# Refining a minibinder against a DUF952 domain-containing protein

The target, a DUF952 domain-containing protein from the Terrabacteria group: MKILHICAKDDWQQATARGEYLADSLENEGFIHCSRSEQVEKVANSFYVGLPGLVLLHIDADRLTAEVKWEAADGDEFPHIYGPINLDAVVEIEEFEPGEDGLFKYPS

The starting minibinder, 86 residues long: MPRLSREELRRKVEKSVRYFAMSVVLLGNYDSLEGYFFRIARLARENSDDPEERYAILREGLKRVPEEFRELIEELMEEHGSWLEQ

Modelled complex:
């Protein structure tokens, strides 16, 4: 099963040097925010408008060492990773850039 | 410890604000609000000795939060803003 995480390319590069991916939300919320592919466009346009230099991490949830919980959020269910992302769970890194109007498109 | 460049500081503050917005807007998770507030406040304290500049860093960072949450942020500033004064 694949889930997606939006992050800065620089943050992903730091994770590869460190040996695992950490997000600020682990400390403050206990988990890393992820999305299904059909949720990504709304999340990007709600919180990432106009921000360049992003990537989508394509994560194989079956390879994660941390627990994935599907939790209610914003009238939907979102996957949350309760721990660091082990790098071998990331199966694709996709460049993710806004259009000229600052909005993202991600057809599922 | 070495101070961040102003560009790196701005980037880290913007990231914390974004996660703050996500936790509130998506989850209604008010338990994490003080955590993100103090993360930004710590960045300001560690990178400036001037309380006015610290307040400016915090206020500029928090301007990017959705307008509907600005009153909540002002409450956090009133409750915890003295932390920036040492």

The site combines an aromatic patch, formed by target His33, Phe47 and Tyr48, with a polar, acidic stretch from Asp24 to Glu29. Binder helix 1 spans both and also reaches target Asp11, Ala73 and His80, while helix 2 meets the acidic stretch.

All structures and binding outcomes here are computed, not measured. Each round edits the best binder so far, called the reference.

## Helix 1 and the adjoining loop

In round 1, K15R is computed to be about neutral and is not kept. Arginine preserves the lysine's salt bridge to target Asp11 and adds one to Asp24, which binder Ser16 and Tyr36 also engage. Extra contacts evidently need not improve a design.

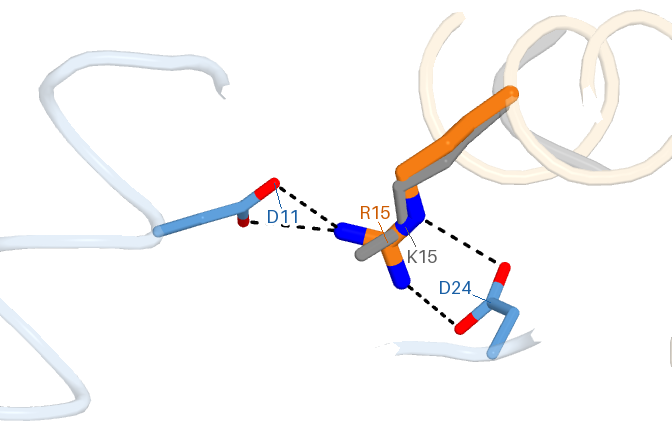
K15R beside target Asp11 and Asp24, with the old side chain gray, the new one orange and target residues blue. These views use one predicted model apiece and draw its polar contacts as dashes; the text goes by what most predictions agree on, which may be fewer bonds.

Round 2, A21Y, is expected to reduce affinity sharply. Binder Ala21 rests against target Phe47, and with tyrosine the model finds no reliable placement for the binder. The space probably fits a methyl group but not a ring.

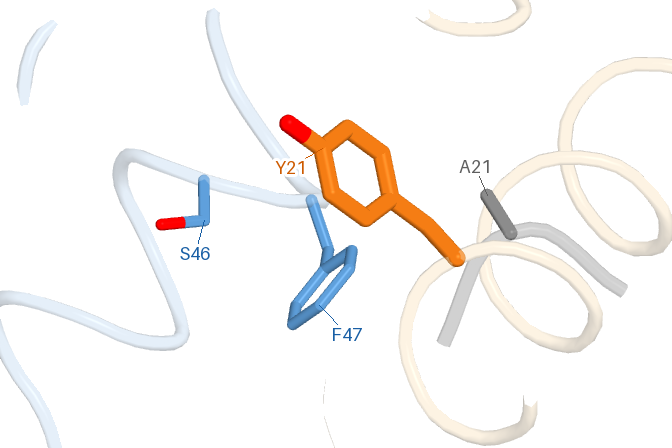
A21Y with target Ser46 and Phe47.

S16Y, in round 3, leaves predicted affinity essentially unchanged and is set aside. Binder Ser16 only grazes target Asp24, whereas tyrosine lies against it. Asp24 gains a salt bridge to binder Lys15 but loses its contact with Arg39, so the effects may cancel.

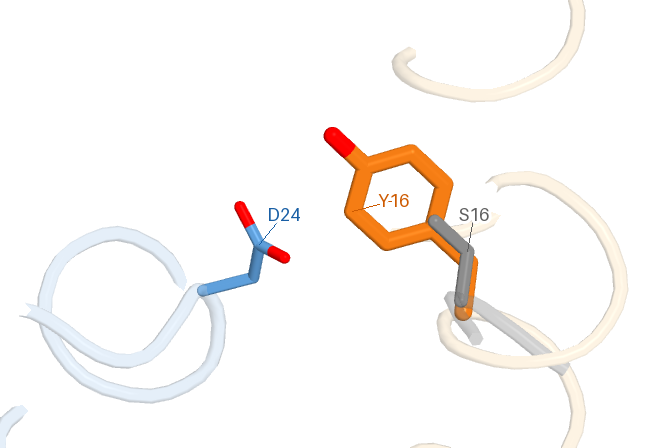
S16Y with target Asp24.

The round 4 variant, M22H + S23H + L26Y, is far less likely to bind, by the model. In the reference, binder Met22 nestles into the aromatic patch, Ser23 touches target Glu29, and Leu26 meets target Phe47 while forming a backbone hydrogen bond with Asp74. The variant yields no dependable complex, and no single edit can be blamed.

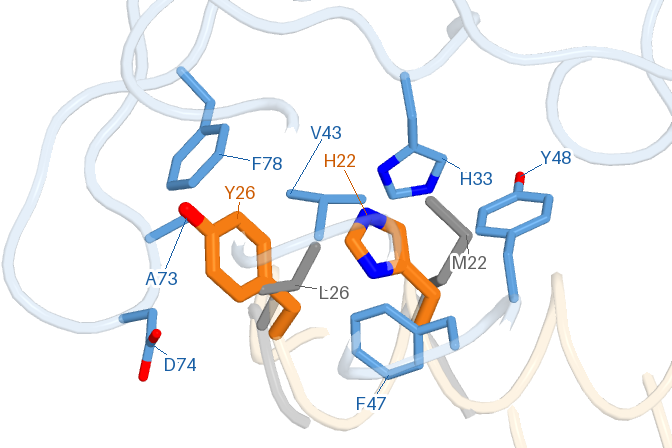
M22H and L26Y laid onto the earlier design's pose, near target His33, Phe47, Tyr48 and Asp74.

Round 5 makes the loop edit N29K, computed to be strongly unfavorable. Binder Asn29 only brushes target Glu29, and lysine might seem a good partner for that acid, yet the binding arrangement becomes uncertain. The contacts do not explain why.

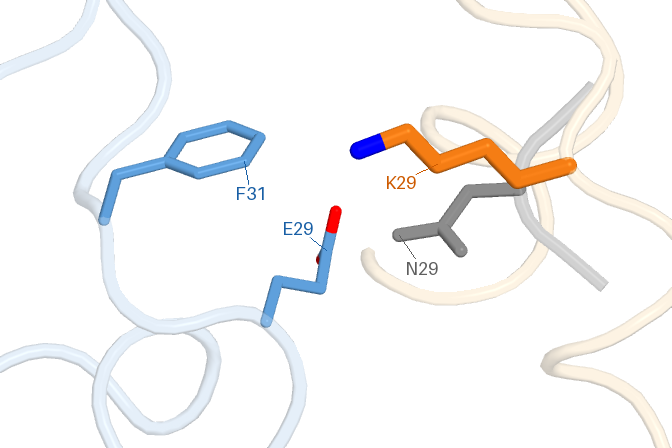
N29K with target Glu29 and Phe31.

A large drop in affinity is expected from R18W in round 6. Binder Arg18 lies along target Phe47 and Tyr48 and hydrogen-bonds to the Phe47 backbone; with tryptophan, no convincing complex emerges. A rigid ring probably cannot reproduce arginine's flexible stem and polar tip.

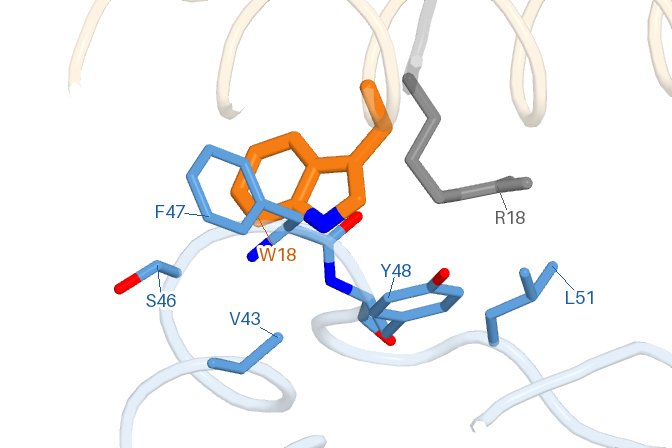
R18W laid onto the earlier design's pose, near target Phe47, Tyr48 and Leu51.

## The acidic stretch, the aromatic patch and the supporting scaffold

In round 7, R39N is computed to be favorable and becomes the reference. On helix 2, Arg39 forms salt bridges with target Asp24 and Glu27; asparagine instead hydrogen-bonds to target Asn28. Binder Tyr36 gains contact with Asp24, while Ala21 loses contact with target Phe47. A short, neutral amide may fit here better than a long cation, despite the nearby acids.

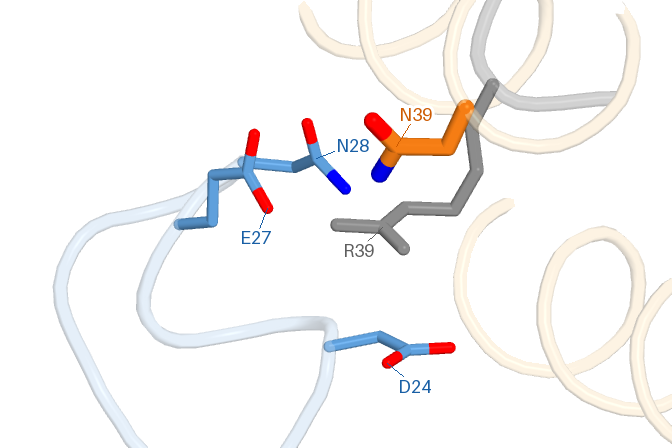
R39N with target Asp24, Glu27 and Asn28.

Y19D, in round 8, makes binding much less likely, by the model. The ring of binder Tyr19 sits against target Asp24, Ser25 and His33, and the variant cannot be placed reliably. Aspartate removes that broad surface and may also be repelled by Asp24.

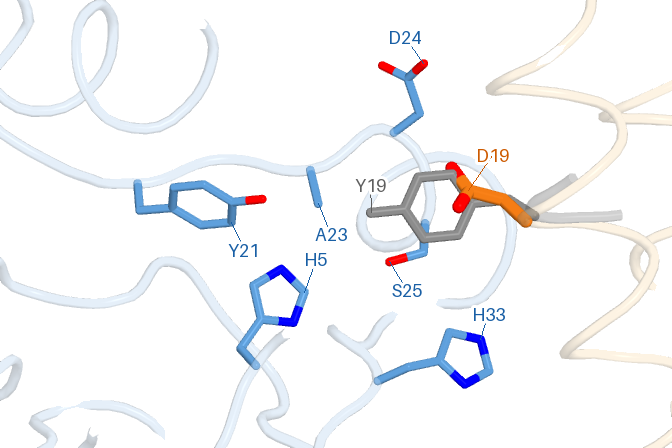
Y19D with target Asp24, Ser25 and His33.

Round 9 combines R18W + M22V + N39L and is expected to reduce affinity greatly. It alters binder Arg18 and Met22 at the aromatic patch and removes the amide that bonds to target Asn28, leaving no trustworthy complex. Given round 6, R18W could be enough to account for this, so the other edits cannot be judged.

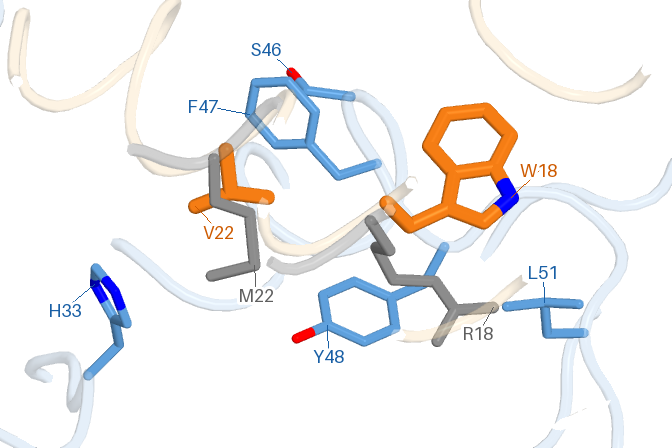
R18W and M22V with target His33, Phe47 and Tyr48.

For round 10, I73A is computed to be unfavorable. Neither residue at this helix 4 position makes lasting contact with the target, although binder Ala21 regains target Phe47. The contacts offer no explanation; perhaps isoleucine supports the binder's own fold.

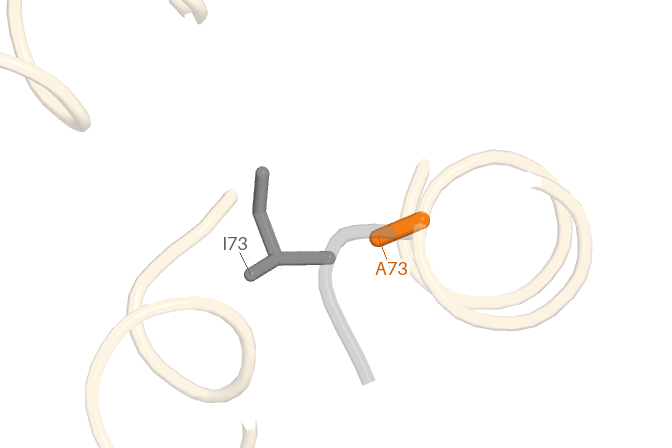
I73A, with no target residue near enough to draw.

With N39K in round 11, the design is less likely to bind, by the model. Lysine trades the hydrogen bond to target Asn28 for packing and a salt bridge at Asp24, which loses binder Tyr36. Binder Ala21 returns to target Phe47 and Ser23 hydrogen-bonds to target Glu29, without making up the difference. Like arginine, lysine suggests that reaching Asp24 from here is worth less than bonding to Asn28.

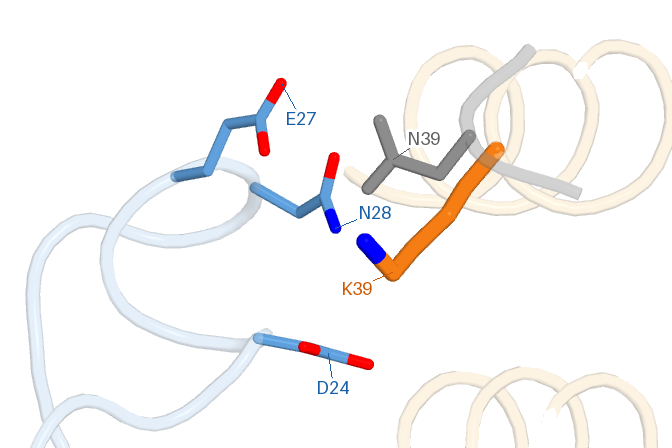
N39K with target Asp24, Glu27 and Asn28.

Round 12, M22S, is computed to be highly unfavorable. Binder Met22 spans target His33, Phe47 and Tyr48, and with serine the model settles on no clear binding mode. Serine is probably too small and polar to fill the space among these rings.

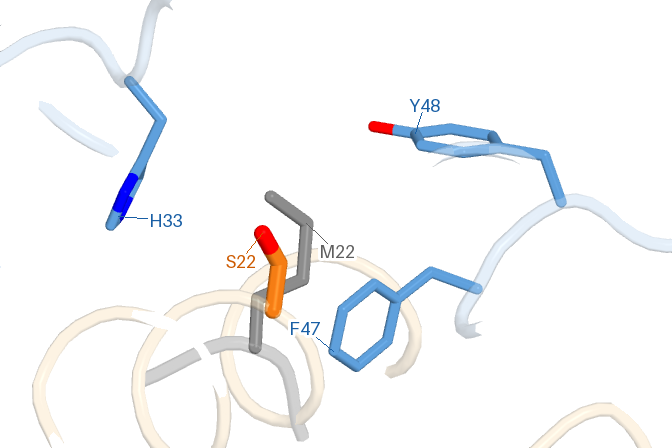
M22S with target His33, Phe47 and Tyr48.

## Around target Glu29 and the flanks of the site

In round 13, Y36R is expected to enhance affinity and joins R39N in the reference. On helix 2, Tyr36 touches target Asp24, Asn28 and Glu29, hydrogen-bonding to the last; arginine forms a salt bridge with Glu29 instead. The binder shifts, adding salt bridges from its Lys12 to target Asp24 and Glu27 and from its Lys15 to Asp24. Meanwhile, binder Met22 leaves target Tyr48, and Leu26 leaves target Asp74. The benefit may come from this whole rearrangement.

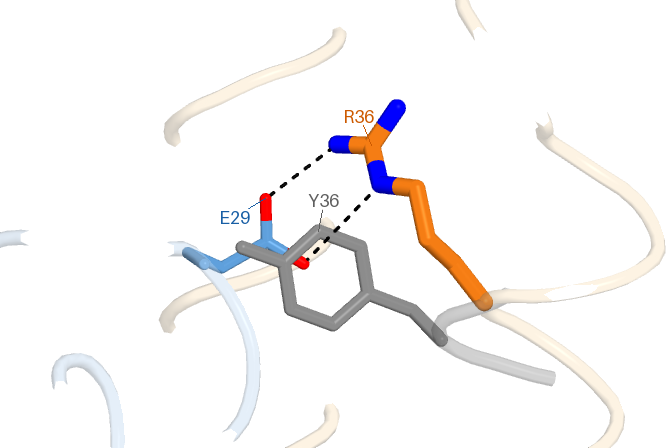
Y36R with target Glu29, the old binder laid onto the new pose.

Reduced affinity is expected for S23Q in round 14. On helix 1, Ser23 now hydrogen-bonds to target Glu29 and His33; glutamine bonds to and leans on Glu29 but loses His33. Binder Met22 and Leu26 recover their lost contacts, while Lys12 gives up its salt bridges and Ser16 its hydrogen bond to target Asn28. The longer side chain may partly undo the shift.

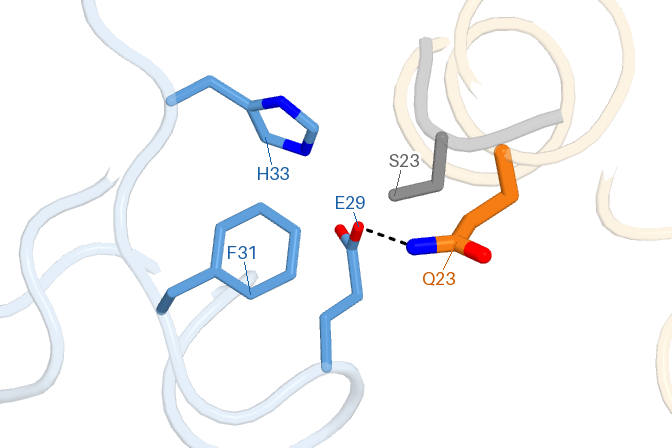
S23Q with target Glu29, Phe31 and His33.

Round 15, S16W + L27F + R36Y, is computed to be favorable, and all three edits are carried forward. Where binder Ser16 bonds to target Asn28, tryptophan covers Asp24, Glu27 and Asn28 and hydrogen-bonds to Asp24. Phenylalanine at binder position 27 keeps leucine's contacts with target Ala73 and His80, leaves Phe31, and adds His33, Ala72 and Phe78. The restored Tyr36 exchanges the salt bridge for packing against target Asn28 and Glu29 and a hydrogen bond to Glu29.

Binder Met22 also regains target Tyr48, though Tyr19 and Ser23 lose hydrogen bonds to target His33. Broader aromatic packing plausibly outweighs these losses, but no edit can be credited alone, and tyrosine is not shown to beat arginine at position 36.

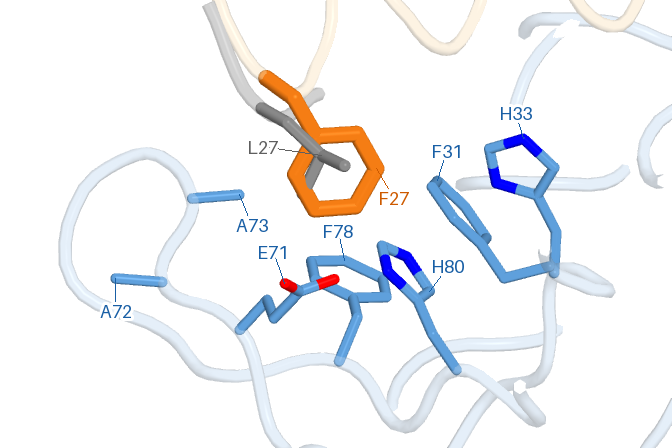
L27F with target Phe31, His33, Ala72, Ala73, Phe78 and His80.

In round 16, E14N leaves the design far less likely to bind, by the model. Glu14, on helix 1, scarcely reaches target Leu51, yet asparagine gives no credible complex. So faint a contact does not explain the loss.

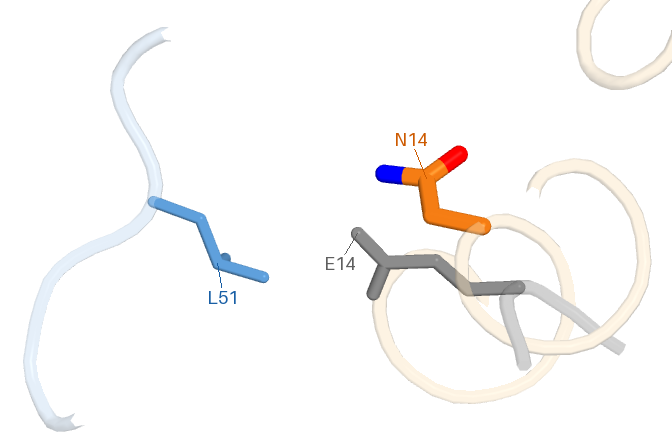
E14N with target Leu51.

## The assembled interface

The best design comes from round 15 and differs from the start by S16W + L27F + R39N. It is confidently modelled in complex and predicted to be far more likely to bind than the starting design.

Its sequence: MPRLSREELRRKVEKWVRYFAMSVVLFGNYDSLEGYFFNIARLARENSDDPEERYAILREGLKRVPEEFRELIEELMEEHGSWLEQ

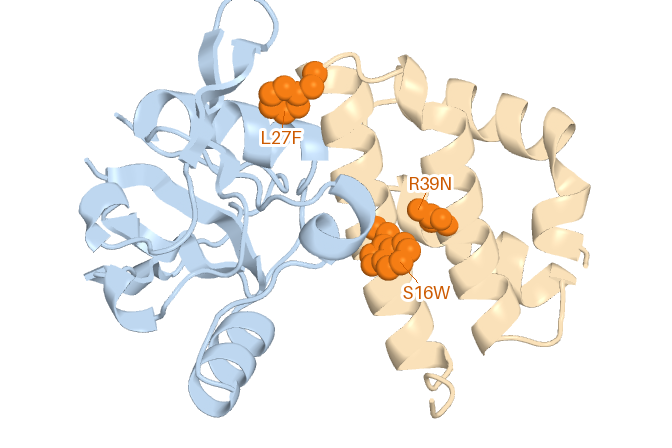
The final complex, with the target pale blue, the binder pale orange and side chains that differ from the start as orange spheres.

At the target's aromatic patch, the predictions favor binder arginine at position 18, tyrosine at 19, a small alanine at 21 and a long, nonpolar methionine at 22. Binder Val25 and Pro66 also cover target Phe47, while Arg64 hydrogen-bonds to the backbone of target Val49 and Gly50.

Along the acidic stretch, they favor a neutral asparagine at binder position 39 and a partner for target Glu29 at 36, either arginine or, alongside Trp16 and Phe27, tyrosine. Those rings at 16 and 27 broaden the interface, and binder Lys12 and Lys15 supply salt bridges.

The predictions argue against bulk at binder position 21, tryptophan at 18, aspartate at 19, serine at 22, glutamine at 23 and positive charge at 39. They also favor retaining binder Glu14, Asn29 and Ile73, although these have little or no contact with the target.